# Shaping a minibinder against PrtN

The target was the pyocin activator protein PrtN from Vibrio.

Target sequence: MNTQYALHAVFGSPVVKLSEISEQYFGMKYATAKGKVSANEFPIPTFRLHEETETNKGTKAPLFVSIDDLAFYIDRKQAEAKREWESVYGKFGHH

Starting binder: SSLLNDGSSTRYQRGLRLLFRWARENARAGNAERAQKALSIVYEYSGDPELARRLGEEVMREQ

Computed backbone of the complex, before any changes:
């Protein structure tokens, strides 16, 4: 079972609110994650589901991420952690 | 480029296209619960009742 399939099964949706997953997957409160989004420092794409216009500028509508992007992020972090672990404890990871 | 891109409009459209595709595919597959979830997300968060109405019509056509 791959990460993408598992996350779709958990959430039942192709998108999820950033507020629902910021602590579990990114280790930060939603307010902190929003700050990083505003600073263009959040590690995966976020989006709202409305077109921004003059009449809705400054609206506090929720931020979403796609399950595909979240799954890719998780897999990337796992691969990085495995490589770091192997460099310390793994034997002969020479390819 | 060195300038910040205007990704919010593009990401908005990408998110909605993802929801529409998901809803149609799940309706076609007989997964009404997943199709209804996508409808509710569009209705609640897009700020566009016509968009939700159009998706609802597409979902009904696929069922």

All structures and binding effects described here were computed, not measured.

## The first helix

We began with L18→Q, at a binder leucine that rested against the target's P14. The variant scored below the starting design, our incumbent. It could not be placed reliably on the target, but a polar amide was probably a poorer partner than leucine for the nonpolar proline ring.

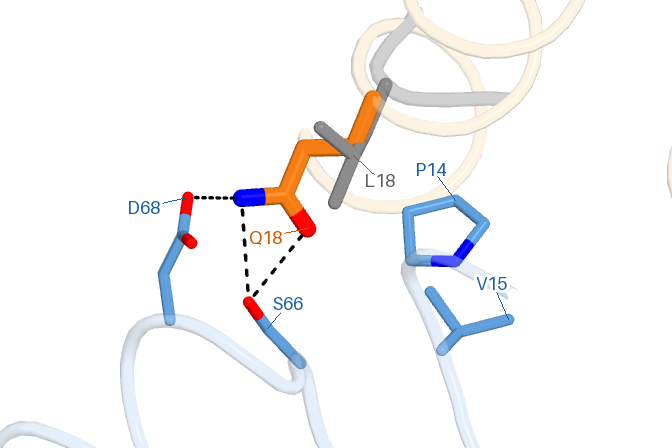
L18→Q beside target P14, V15, S66 and D68, with the old side chain gray, the new one orange and target residues blue. Only one of the repeated predictions is pictured each time, with dashes for its possible hydrogen bonds; the text goes by what most predictions agree on, which may be fewer bonds.

Next came L16→Y, where the leucine lay against target L49. Computed binding went down. The tyrosine's contacts were uncertain, though its large, rigid ring may have fitted badly where two leucines had met.

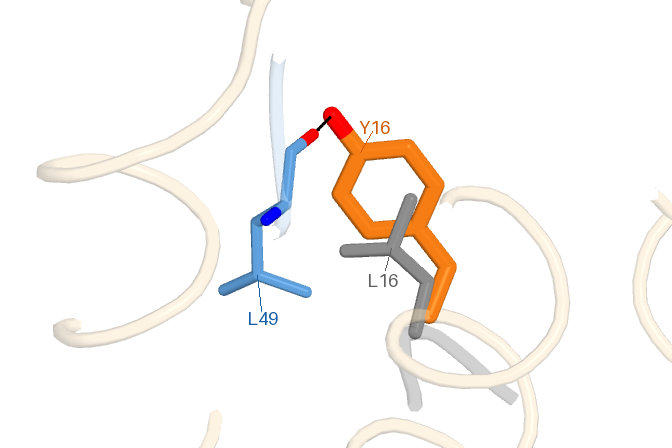
L16→Y next to target L49.

R11→L + Y12→Q + L19→R changed a longer stretch. On the target, binder R11 had grazed P45, T46 and F47, binder Y12 had covered L49, H50 and E51, and binder L19 had nestled among P14, V15 and L49. The modelled interaction got much weaker. No dependable bound arrangement emerged. I suspected the charge introduced into the nonpolar surroundings of position 19, but the three effects could not be separated.

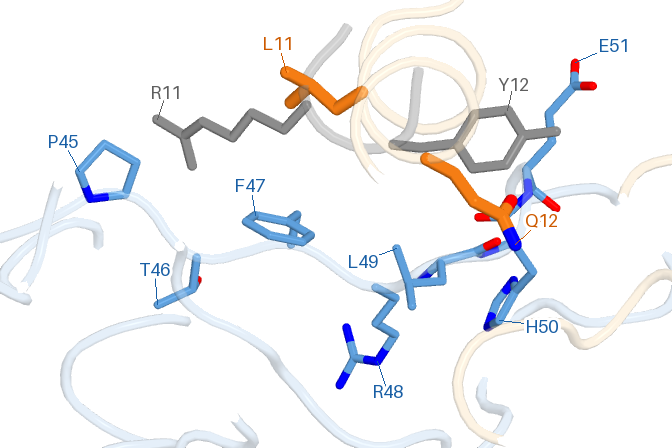
R11→L and Y12→Q, laid onto the earlier design's pose, with target P45 through E51.

## The second helix and its neighbours

R34→L replaced an arginine that only brushed target H8, A9 and G12. This variant was predicted to bind far more weakly. Its position on the target was unresolved, and such faint original contacts did not explain so large a loss.

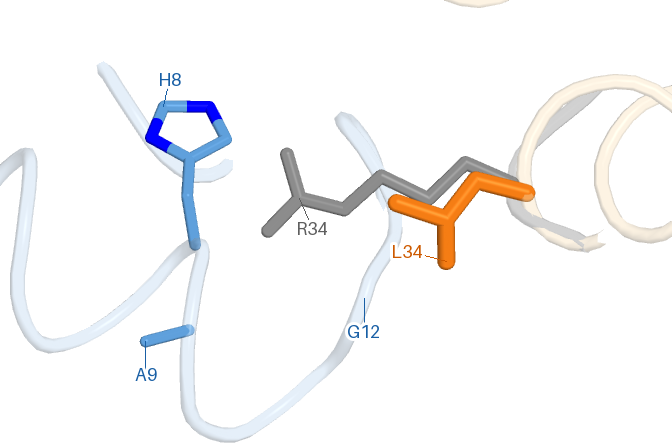
R34→L near target H8, A9 and G12.

With Y45→R, we came to a tyrosine that hydrogen-bonded to target K17 and leaned on target L49, P62 and F64. Computed binding dropped sharply. There was no trustworthy complex to inspect, but arginine would have removed an aromatic ring from a hydrophobic patch and brought a positive charge near a lysine, both plausible costs.

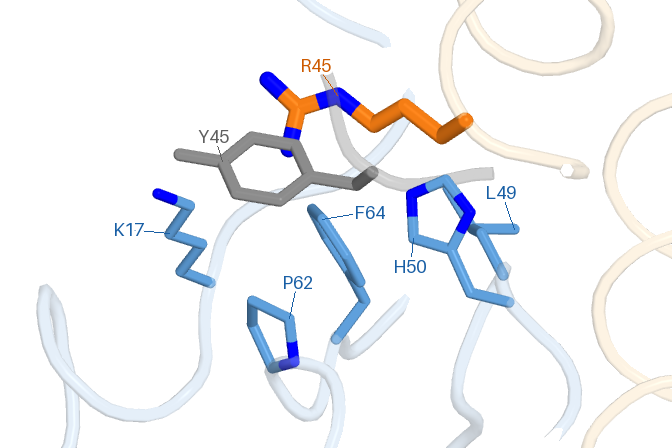
Y45→R among target K17, L49, H50, P62 and F64.

## Around the target's P14 and V15

In G15→A + W22→F + K37→R, the glycine had skimmed target F47 and L49, the tryptophan had spread over target H8, G12, S13 and P14, and the lysine had met target S13. The combination scored far below the incumbent. Its contacts could not be assigned. Phenylalanine may have covered too little of the loop, or alanine may have crowded a close approach, but neither was tested alone.

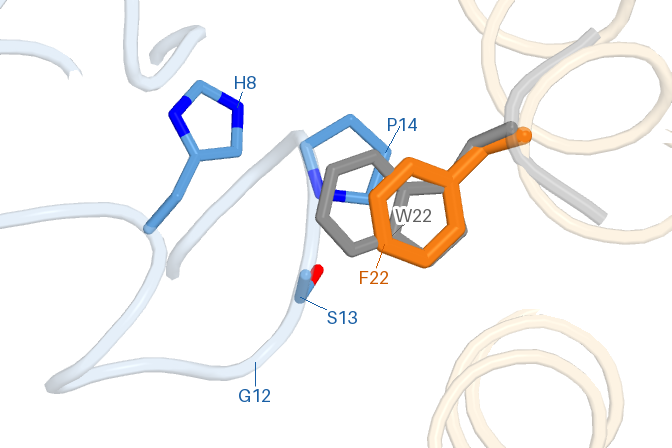
W22→F with target H8, G12, S13 and P14.

L18→I returned to the leucine on target P14. The replacement was predicted to stabilize the complex, and this variant became the incumbent. Isoleucine kept the proline contact, while binder R34 gained a hydrogen bond to the backbone of target H8. Unlike glutamine, isoleucine preserved a nonpolar surface, and its different branching may have adjusted how the binder sat.

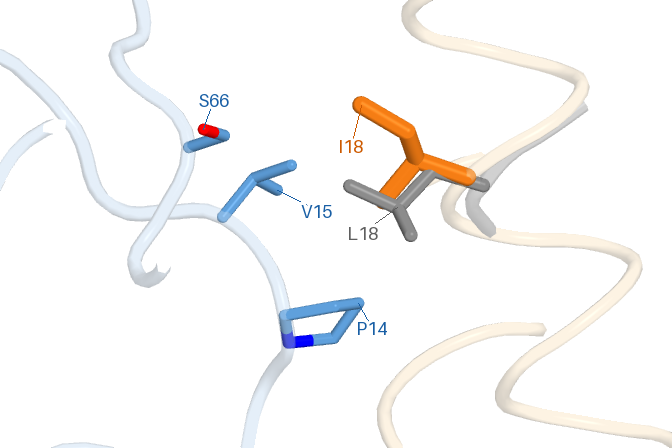
L18→I beside target P14, V15 and S66.

On that background came I41→H + S46→M. The isoleucine had pressed on target V15, and the serine, in a binder loop, had just reached target L49 and H50. The modelled interaction weakened greatly. No clear binding geometry remained. A polar histidine ring probably suited the valine poorly, although the longer methionine could also have interfered.

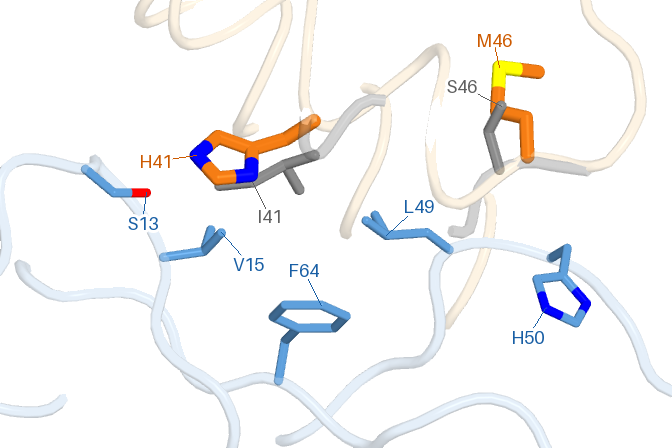
I41→H and S46→M with target S13, V15, L49, H50 and F64.

L19→M + I41→M altered two residues that shared target V15, with the leucine also touching target P14 and L49. The pair was predicted to destabilize the complex severely. Neither methionine could be located with confidence. Since both were still hydrophobic, I inferred that at least one site also depended on a compact, branched shape.

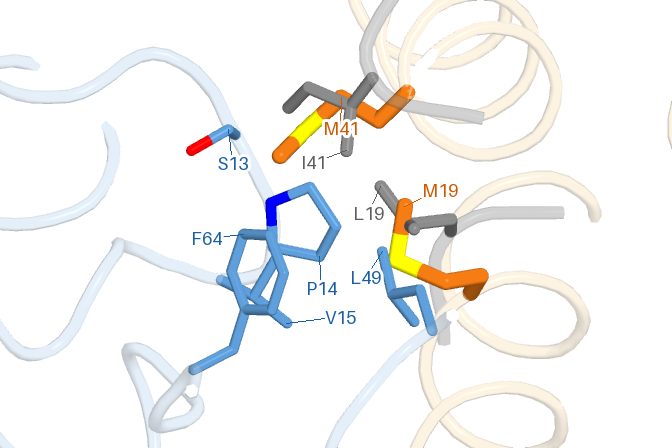
L19→M and I41→M with target S13, P14, V15, L49 and F64.

## Along the target's F47 to E51 loop

Of the residues changed in D6→E + Y12→H + G56→S, only the tyrosine had steady partners, target L49, H50 and E51. Binder D6 lay in a loop and binder G56 in the third helix. Computed binding went up, and all three replacements were carried forward. Histidine kept the tyrosine's partners, binder E6 and S56 had no lasting ones, and binder L16 regained its contact with target L49. A smaller ring may have let the first helix settle against this loop, though no single replacement could take the credit.

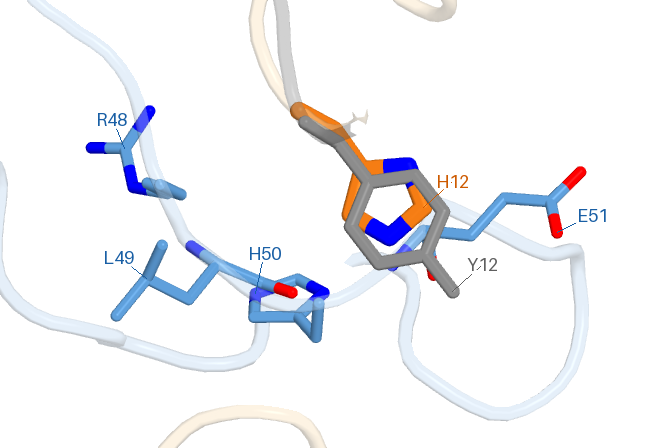
Y12→H with target R48, L49, H50 and E51.

R11→T + Y45→T followed. The arginine by then rested on target F47, while the tyrosine still bonded to target K17 and covered target L49, P62 and F64. This variant was predicted to bind much more weakly than the new incumbent. Its placement was uncertain. Threonine was probably too short to do either of the tyrosine's jobs, and shortening position 11 may have added to the loss.

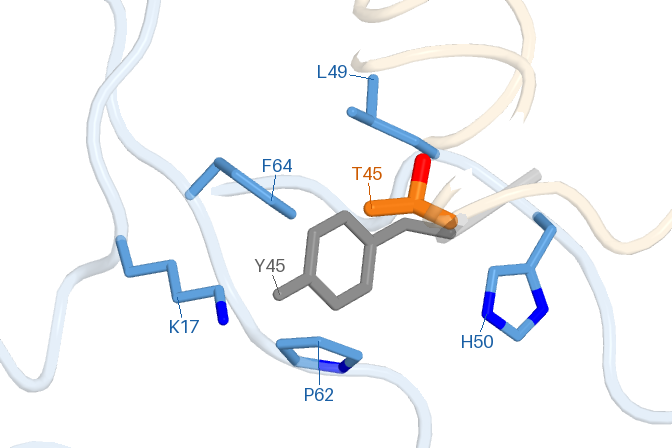
Y45→T among target K17, L49, H50, P62 and F64.

L16→F + L19→E exchanged two leucines that converged on target L49, the second also reaching target P14 and V15. Computed binding fell steeply. Without a credible complex, I could only note the parallels with earlier variants: an aromatic ring at position 16 again, and another charge at position 19, where shedding water would likely be costly for either sign.

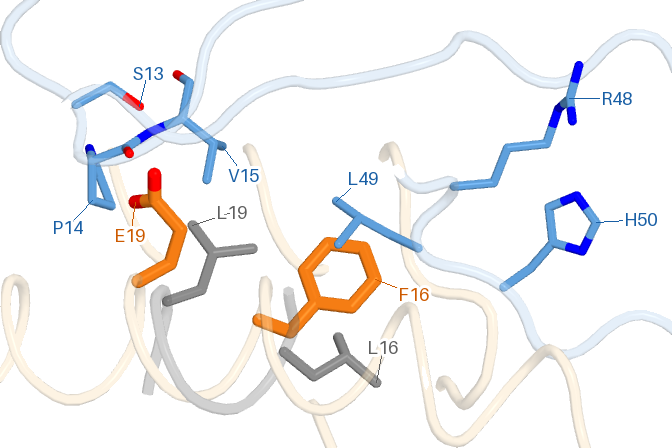
L16→F and L19→E, laid onto the earlier design's pose, with target S13, P14, V15, R48, L49 and H50.

Then came R11→H + R34→A + S46→F. Binder R11 had lain on target F47. Binder R34 had only light contact with target H8, A9 and G12, as did binder S46 with target L49, H50 and E51. The variant scored far below the incumbent. Its new contacts were unresolved. Losing the arginines' reach or adding bulk at position 46 could each have contributed.

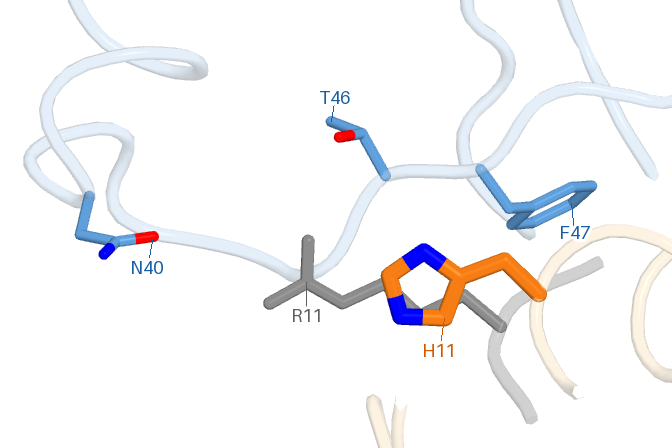
R11→H near target N40, T46 and F47.

## The binder's periphery

S2→E + Y43→R involved a residue in the binder's opening loop and another in its second helix, neither in steady contact with PrtN. The variant was predicted to bind more tightly and took over as incumbent. Neither new side chain engaged the target consistently, so the contacts left the gain unexplained.

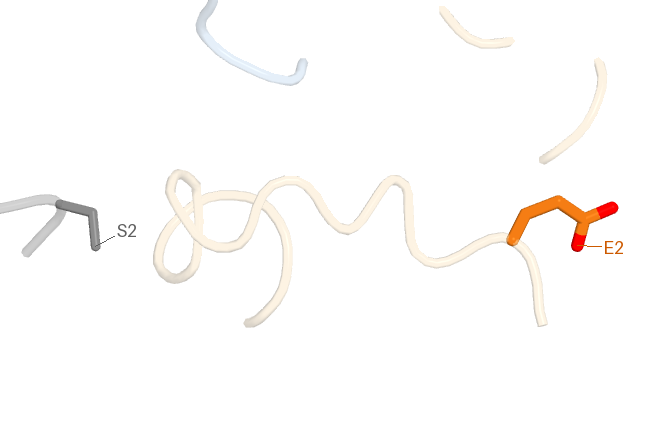
S2→E, with the old binder laid onto the new pose and no target residue close enough to draw.

N5→D + N26→H + V42→I likewise changed residues without regular target partners, in the opening loop, first helix and second helix respectively. Computed binding was essentially unchanged, and the incumbent stayed. The new residues also lacked steady contacts. Elsewhere, binder K37 traded its contact with target S13 for a hydrogen bond to the backbone of target F11, and binder R14 lost a salt bridge to target D69. These shifts may have cancelled out, or each may have mattered little.

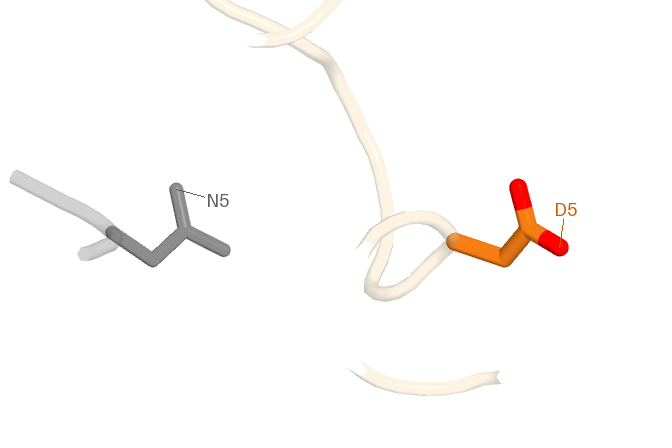
N5→D, with the old binder laid onto the new pose and no target residue within drawing range.

## The contact face of the first helix

H12→Y + G15→A + I18→L restored two starting residues and added a methyl group between them. The histidine had touched target L49, H50 and E51, the glycine had grazed target F47 and L49, and the isoleucine had sat on target P14. The modelled interaction became far weaker. Tyrosine and leucine kept their predecessors' partners and alanine met target F47, but binder L16 lost its hold on target L49, and binder R14 its salt bridge to target D69. The methyl group may have propped the helix away from the target, which would fit the earlier variant containing G15→A, although the reversions could have shared the blame.

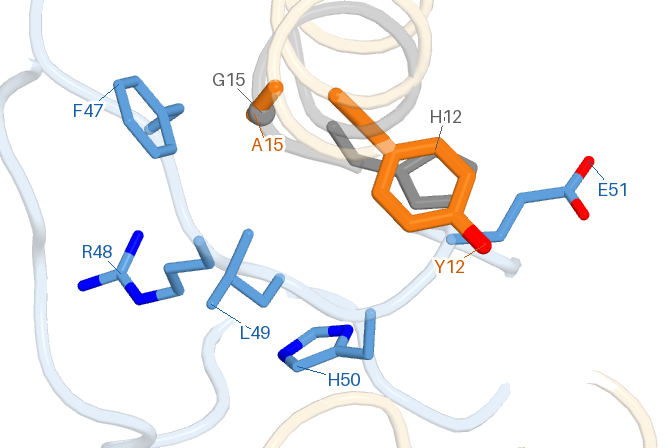
H12→Y and G15→A with target F47, R48, L49, H50 and E51.

## The whole interface

The best design overall carried S2→E + D6→E + Y12→H + L18→I + Y43→R + G56→S. It scored far above the starting binder, and its interface was predicted with moderate confidence.

Final binder: SELLNEGSSTRHQRGLRILFRWARENARAGNAERAQKALSIVREYSGDPELARRLSEEVMREQ

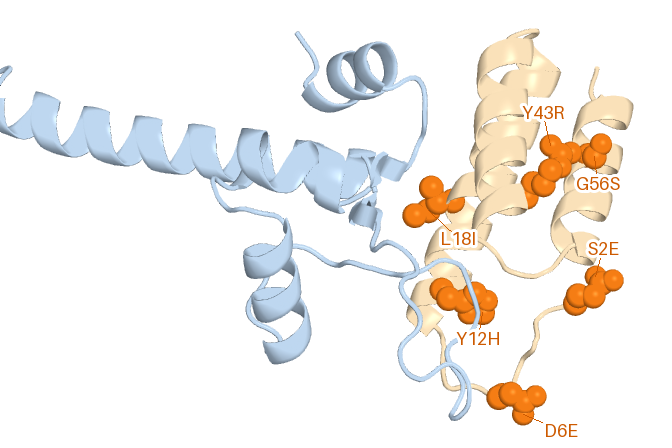
The final complex, with the target pale blue, the binder pale orange and side chains that differ from the start as orange spheres.

So what did PrtN want from a binder? The predictions favored branched, nonpolar side chains over the target's P14, V15, L49 and F64, supplied by binder L16, I18, L19 and I41. They favored tyrosine at binder position 45, which combined hydrophobic contact with a hydrogen bond to target K17. Around this core, the best design held binder H12 against the target's L49 to E51 stretch, binder W22 across target H8 and the G12 to P14 loop, and binder K37 against target S13. Binder R14 paired with target D69, though one variant lost that bridge at no net predicted cost. Arginine was strongly preferred to leucine at binder position 34, despite its sparse contacts.

Single replacements in the binder also argued against a polar amide at 18, a bulky ring at 16 and arginine at 45. Combined replacements warned, less decisively, against charge at 19, histidine at 41, methionines at both, a smaller ring at 22, loss of R11, and added bulk at G15 or S46. Overall, the predictions favored keeping the hydrophobic core's character, with modest changes of shape at its edges and more freedom away from the target.